# A minibinder against a DUF1353 domain-containing protein from Rhodospirillales

Target sequence: MFLPSSAFRNVAFETPLRIERAIEAVRRDGARVEAILLAPYRVSFDWRNSRWSLTVPAGFKAAPSVPPALHGIVPFWGALFEASICHDYAYWTRCFDTDDSKGGRSHADALLASLMRSGGADFADTAEVYTAVNAFGGSHYFVNAYQPKNGLKLESGK

Starting binder: MKITPQDNGGYEVEVEDYMIILARLNLRGRKIYAVEIKKVGSPLVYVEITEEEFEVIKKLIESLQ

This is the structural model for those sequences.
Amino acid sequence: MFLPSSAFRNVAFETPLRIERAIEAVRRDGARVEAILLAPYRVSFDWRNSRWSLTVPAGFKAAPSVPPALHGIVPFWGALFEASICHDYAYWTRCFDTDDSKGGRSHADALLASLMRSGGADFADTAEVYTAVNAFGGSHYFVNAYQPKNGLKLESGK
Amino acid sequence: MKITPQDNGGYEVEVEDYMIILARLNLRGRKIYAVEIKKVGSPLVYVEITEEEFEVIKKLIESLQ
């Protein structure tokens, strides 16, 4: 089983995750909102020989759902939930798509795996999550085709 | 209509504002076959299917190429 959890190295969780639970909220992509961020959530990492950060802004309506194939198998709360906030935002913004890049979803899925491992999830749980999101994430990524790219910043000189 | 193969032997089928996913997973010895349908703005539809149903749907998709 391939697990790209090392694609994003030296992960730093720069801020705590602060959320409130959403009640009966649905995004325009049809996803059920689970949480609304009360403050920016920022993570940083080494990727492709540079230092980057991803900032999920305060007010973001996060829909970090566990793929149905994993229901009752991998714990949602903890490392998966926190990583899935960033993953959802990366899908929502398509921040890994560049003007000449393909496979932005693949990068977002790899980030999910790296953040889970860095956040304390074991290899087996991370591998199952990665496998499921890689297989089914296309439907979620597809519906965000028209979102503005946002969120990923190159940290120059850091 | 855009049909994209997955590494698992399934397919992603994009038709208008729908994405249809046929997938096969092996999650540490547990075999799962599924169809997932997502329309923009609508809830996800997910159905686990049998291996035989997976193979039939796979052949149908392949016949469209």
């Amino acid at each position: 089983m391939f697990l790209p959890s090392s694609a994003f190295r030296n992960v730093a969780f720069e801020t705590p995750l602060r959320i409130e639970r959403a009640i009966e909220a649905v995004r325009r992509d049809g996803a059920r909102v689970e949480a609304i961020l009360l403050a920016p959530y920022r993570v940083s990492f080494d990727w492709r020989n540079s230092r980057w950060s991803l900032t999920v802004p305060a007010g973001f309506k996060a829909a970090p759902s566990v793929p149905p194939a994993l229901h009752g198998i991998v714990p949602f709360w903890g490392a998966l939930f926190e990583a899935s906030i960033c993953h959802d935002y990366a899908y929502w913004t398509r921040c890994f798509d560049t003007d000449d890049s393909k496979g932005g979803r693949s990068h977002a899925d790899a980030l999910l795996a790296s953040l889970m491992r860095s956040g304390g999830a074991d290899f087996a749980d991370t591998a199952e999550v990665y496998t499921a999101v890689n297989a089914f994430g296309g439907s979620h990524y597809f519906v965000n085709a028209y979102q503005p790219k946002n969120g990923l910043k190159l940290e120059s000189g850091k | 209509m855009k049909i994209t193969p997955q590494d698992n032997g399934g397919y992603e089928v994009e038709v208008e504002d729908y994405m249809i996913i046929l997938a096969r997973l092996n999650l540490r010895g547990r075999k799962i076959y599924a169809v997932e349908i997502k329309k923009v703005g609508s809830p996800l539809v997910y159905v686990e299917i049998t291996e035989e149903e997976f193979e039939v749907i796979k052949k149908l998709i392949e016949s469209l190429q």

All structures and changes in binding described here come from computation, not measurement.

## The fourth strand and surrounding positions

The first candidate combines E36D and L44M. Against the starting binder, it likely ties on binding. On the fourth strand, Asp36 stays against the target's Phe136 and adds a hydrogen bond to Ser139. In the following loop, Met44 keeps leucine's contact with the target's Pro68 and also reaches His140. The additions bring no evident net benefit, and neither is kept.

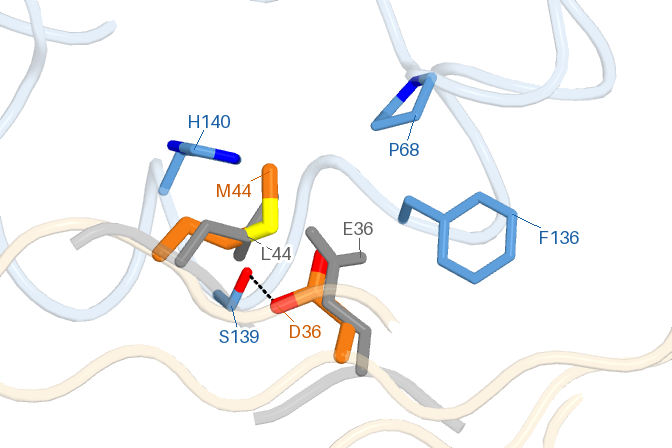
E36D and L44M near the target's Pro68, Phe136, Ser139 and His140, with old side chains gray, new ones orange and target residues blue. In every panel, a dashed line is a polar contact in that particular model; a bond that most other predictions lack is treated as absent in the text.

The predicted binding call for E36Q alone is a gain. Like glutamate, Gln36 lies against the target's Phe136, but it also hydrogen-bonds to that residue's backbone and to Ser139. An amide can both donate and accept hydrogen bonds, which probably suits this spot better than a carboxylate does. This candidate becomes the parent sequence.

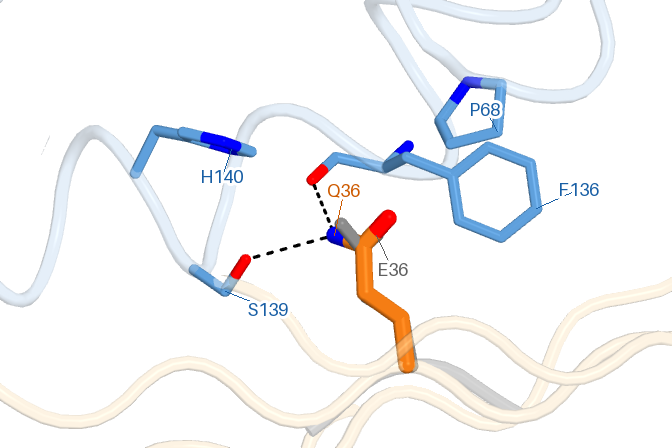
E36Q with the target's Phe136, Ser139 and His140.

The combination of E14A, E16L and R28F is likely a wash. Ala14 still touches the target's Phe142, while loop position 16 only grazes it either way. The binder's Phe28 gives up arginine's salt bridges to Asp125 and Glu128 and extends its packing to Met1 and Ala127, perhaps an even trade. The parent sequence stands.

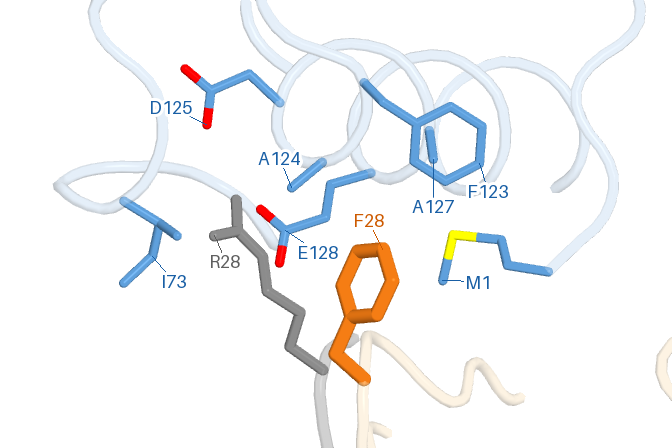
R28F with the target's Met1, Ala124, Asp125, Ala127 and Glu128.

The candidate carrying E14M, Q36K and V40F is predicted to be affinity-lowering. Lys36 retains the bond to the target's Phe136 backbone but exchanges Ser139 for His140 as a partner. Met14 stays on Phe142, and the loop's Phe40 spreads from Val143 to the target's Arg28 and Asp29. Losing the amide may matter, though the three effects cannot be separated. All are dropped.

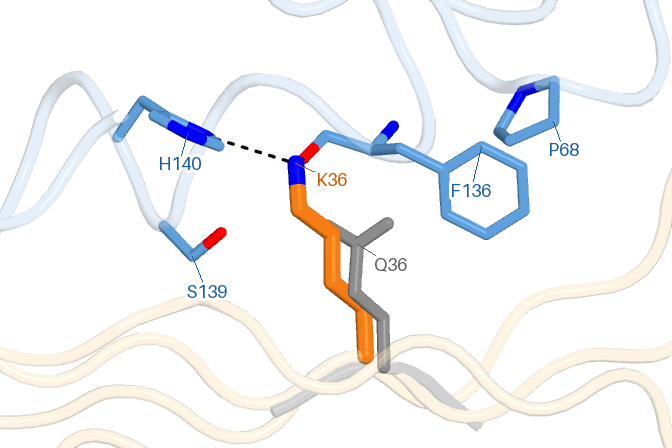
Q36K with the target's Phe136, Ser139 and His140.

## The third strand and the loops

With L25V and L44F in place, predicted binding rises. On the third strand, Val25 keeps the target's Phe136 and trades Ala132 and Ala135 for Thr131. Phe44 meets Pro68 and His140, as leucine does in the parent sequence, but its flat face may fit those rings better. Either mutation could be responsible, and both are carried forward.

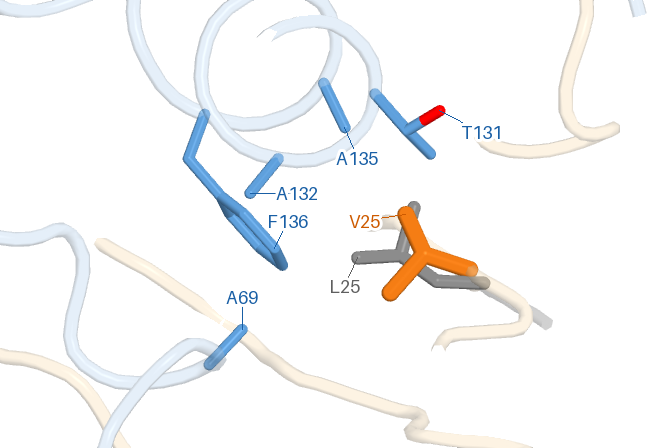
L25V with the target's Thr131, Ala132, Ala135 and Phe136.

Against the new parent sequence, L27S likely loses on binding. Leu27, on the third strand, rests against the target's Ala69, Glu128 and Thr131, whereas serine only brushes the site. The binder's Gln6 gains some packing with Ala135, apparently too little to replace the lost nonpolar bulk. Leucine stays.

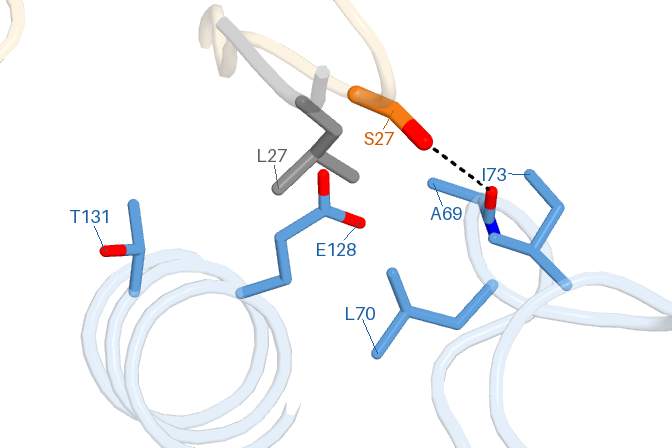
L27S with the target's Ala69, Leu70, Ile73, Glu128 and Thr131.

The computed binding call for E16Q with I21L is no change. Position 16 remains at the fringe of the target's Phe142. On the third strand, Leu21 holds Phe136 but lets go of Gly138 and Ser139, and the binder's Gln36 no longer lies against Phe136. These losses seem tolerable, but the pair is not adopted.

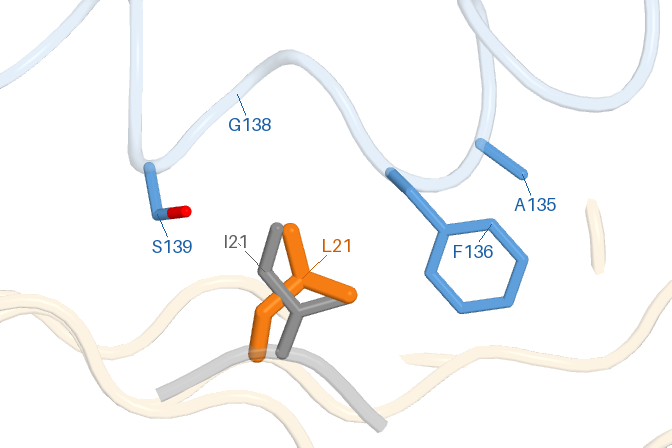
I21L with the target's Phe136, Gly138 and Ser139.

Together, K38R, P43D and F54Y are likely an improvement. On the fourth strand, Arg38 preserves lysine's hydrogen bond to the target's Asp29 backbone and its contacts with Ser139 and Val143. It adds a salt bridge to Asp29, plus packing and a hydrogen bond with His140. Asp43 settles closer to Gly30, the binder's Gly41 loses its backbone bond to Asp29, and Tyr54, in the helix, makes no lasting target contact. Arginine's broad guanidinium group, able to bridge several partners, is a plausible but unisolated cause. All three enter the parent sequence.

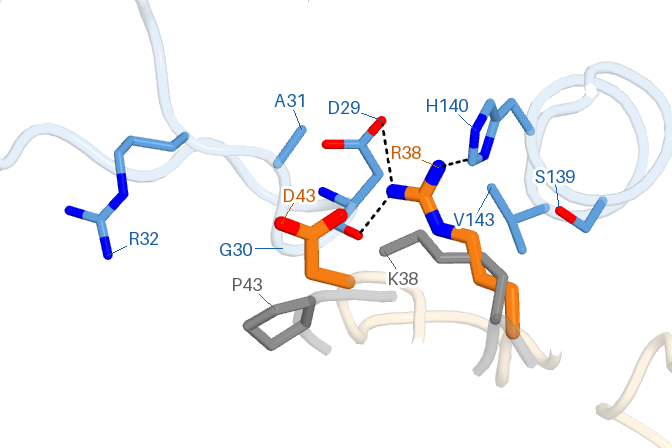
K38R and P43D with the target's Asp29, Gly30, Ser139, His140 and Val143.

## The contacts at Pro68 and Glu128

The candidate with K2F and F44I is expected to be affinity-lowering. Position 2, on the first strand, stays clear of the target. Ile44 touches Pro68 but no longer His140, while the binder's Ile32 and Asp43 lose Ala69 and Gly30, respectively. A shorter, branched side chain may not span the site as phenylalanine does. Neither mutation is kept.

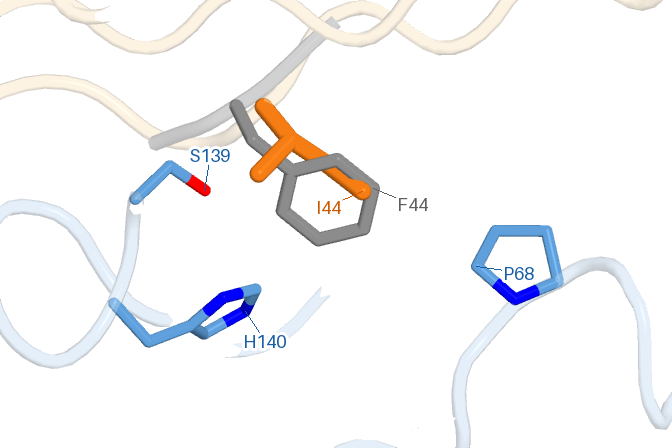
F44I with the target's Pro68, Ser139 and His140.

With N8Q, E14I and F44M in place, modelled binding falls. Gln8 loses a faint loop contact with the target's Ala135, and Ile14 remains on Phe142. The binder's Leu27 gains Ile73 as Asp43 leaves Gly30. Met44 reaches both Pro68 and His140, so if this position is responsible, ring shape probably matters beyond reach alone. The parent sequence is unchanged.

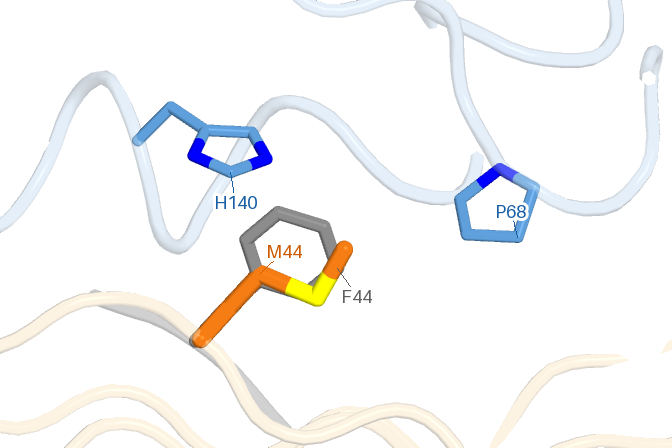
F44M with the target's Pro68 and His140.

Tried again, now against the parent sequence containing Arg38, L27S likely loses on binding. This time serine hydrogen-bonds to the target's Glu128, but it forfeits leucine's packing against Ala69, Leu70, Glu128 and Thr131. The polar bond seems a poor substitute for filling that space, and leucine is retained.

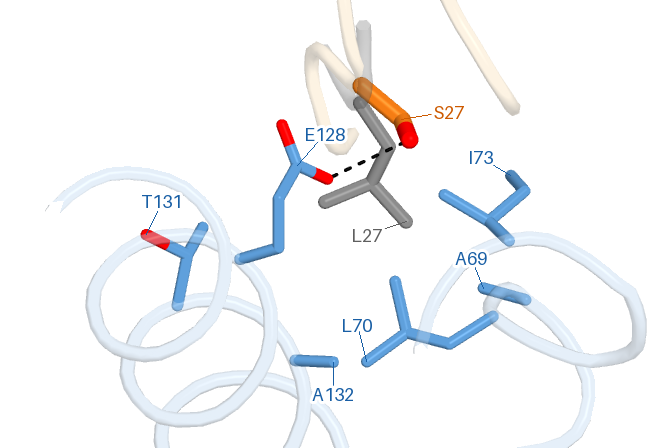
L27S with the target's Ala69, Leu70, Glu128 and Thr131.

## The face over Phe136 and Ser139

The predicted binding call for M19W with R38M is a large loss. Met38 makes contact with the target's Asp29, Gly30, Ser139 and Val143, but lacks arginine's salt bridge and hydrogen bonds. On the third strand, Trp19 loses Gly138, while the binder's Ile21 leaves Gly138 and Ser139 and Glu14 leaves Phe142. The bulky indole may push the sheet away just as a polar anchor disappears. Both are discarded.

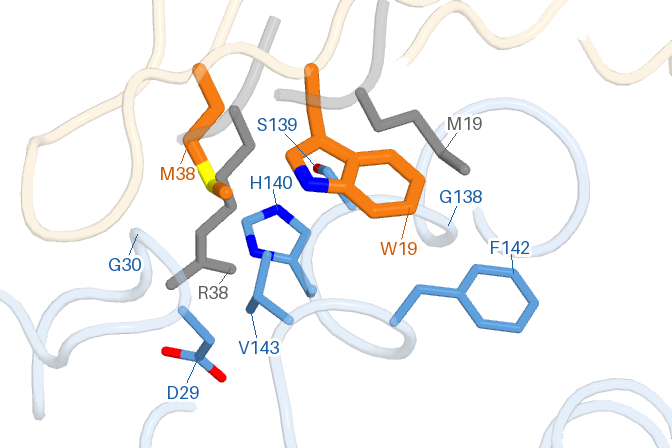
M19W and R38M with the target's Asp29, Gly138, Ser139, His140 and Phe142.

The pair A34R and Q36S is likely a major setback. In the parent sequence, both fourth-strand residues lie against the target's Phe136. The candidate cannot be placed reliably on the target, so its contacts are unknown. Arginine may be too large for alanine's space, and serine too short for glutamine's bonds. Neither is retained.

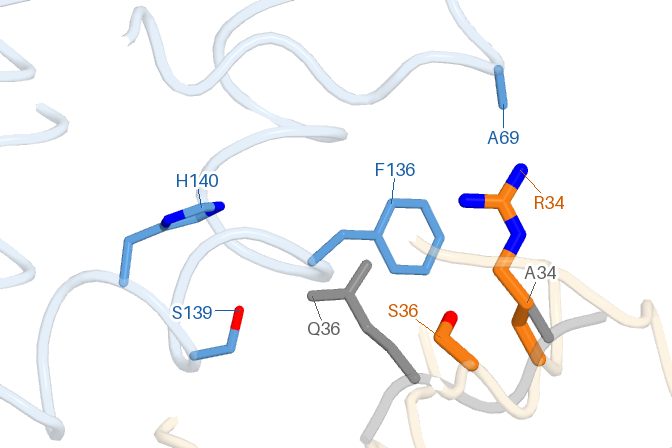
A34R and Q36S with the target's Phe136, Ser139 and His140.

The candidate bearing Q6K and R38Q is predicted to be affinity-lowering. On the first strand, Lys6 keeps the hydrogen bond to the target's Ala135 backbone but brings a positive charge near Arg105. Gln38 bonds to Ser139 and the His140 backbone, yet loses Asp29 entirely. Repulsion, the missing salt bridge or both could explain the result, and the parent sequence stands.

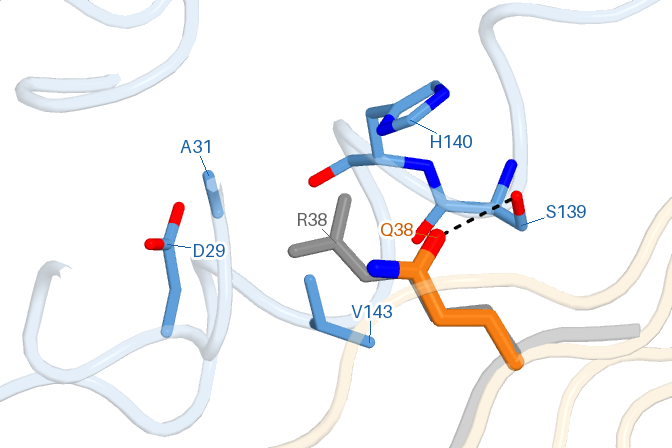
R38Q with the target's Asp29, Ser139, His140 and Val143.

With A23Y and Y46I in place, predicted binding falls sharply. In the parent sequence, Ala23 on the third strand meets the target's Phe136, and Tyr46 on the fifth touches both Phe136 and Pro68. No dependable binding arrangement emerges for the candidate. Crowding at 23 and removal of the ring at 46 are both possible causes, and both mutations are dropped.

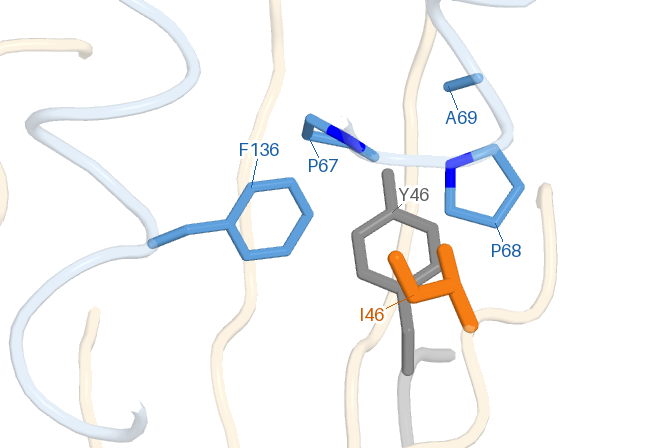
Y46I with the target's Pro68, Ala69 and Phe136.

## The edges near Leu70 and Gly30

Against the parent sequence, L27H likely loses on binding. His27 touches the target's Leu70 and Ile73 but abandons Ala69, Glu128 and Thr131, while the binder's Gln6 gains packing with Ala135. As with serine, a more polar residue appears less suited to this largely nonpolar site, so leucine remains.

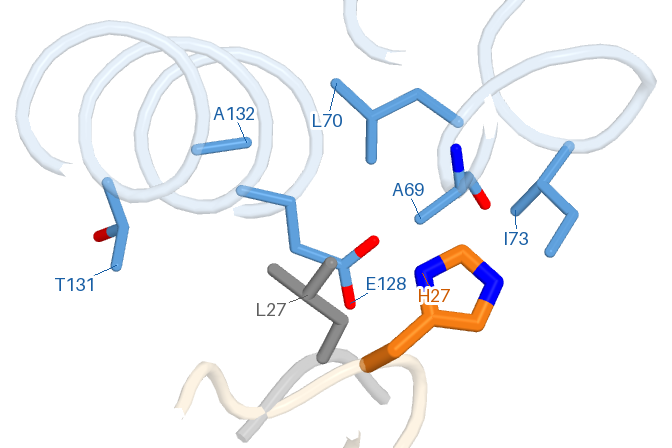
L27H with the target's Ala69, Leu70, Ile73, Glu128 and Thr131.

The computed binding call for G41Y with D43N is no change. Tyr41 merely skims the target's Arg28 to Gly30, as glycine does, along with Tyr146. Asn43 keeps the Gly30 contact, suggesting that charge is not essential at this loop position, and the binder's Ile32 loses Ala69. Neither mutation is adopted.

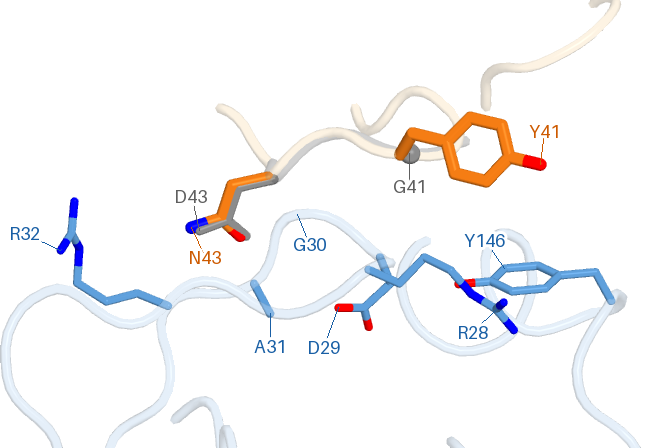
G41Y and D43N with the target's Arg28, Asp29, Gly30 and Tyr146.

## What the target asks of a binder

The best design carries L25V, E36Q, K38R, P43D, L44F and F54Y. It is predicted to bind far better than the starting binder, with a confidently modelled interface.

Final sequence: MKITPQDNGGYEVEVEDYMIILARVNLRGRKIYAVQIRKVGSDFVYVEITEEEYEVIKKLIESLQ

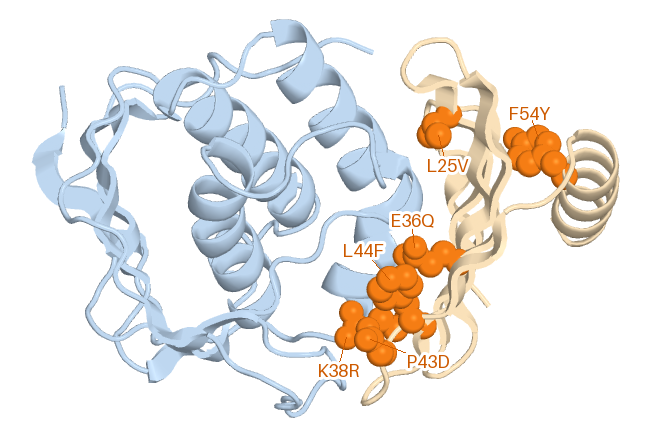
The final complex, with the target pale blue, the binder pale orange and side chains that differ from the start as orange spheres.

The predictions favor a sheet that surrounds the target's Phe136 with small residues at binder positions 23 and 34, aliphatic ones at 21 and 25, and tyrosine at 46. Beside it, they favor glutamine at 36, bonding to Ser139 and the Phe136 backbone, and leucine at 27, between Ala69, Leu70, Glu128 and Thr131. These two preferences rest on single mutations. Combined mutations support arginine at 38, linking Asp29 to His140, and phenylalanine at 44, against Pro68 and His140. Binder positions 16, 28, 41 and 43 appear more tolerant.

The predictions argue against serine or histidine at 27. Less certainly, they disfavor bulky replacements at 19, 23 or 34, removal of the ring at 44 or 46, a neutral residue at 38, and a positive charge near the target's Arg105.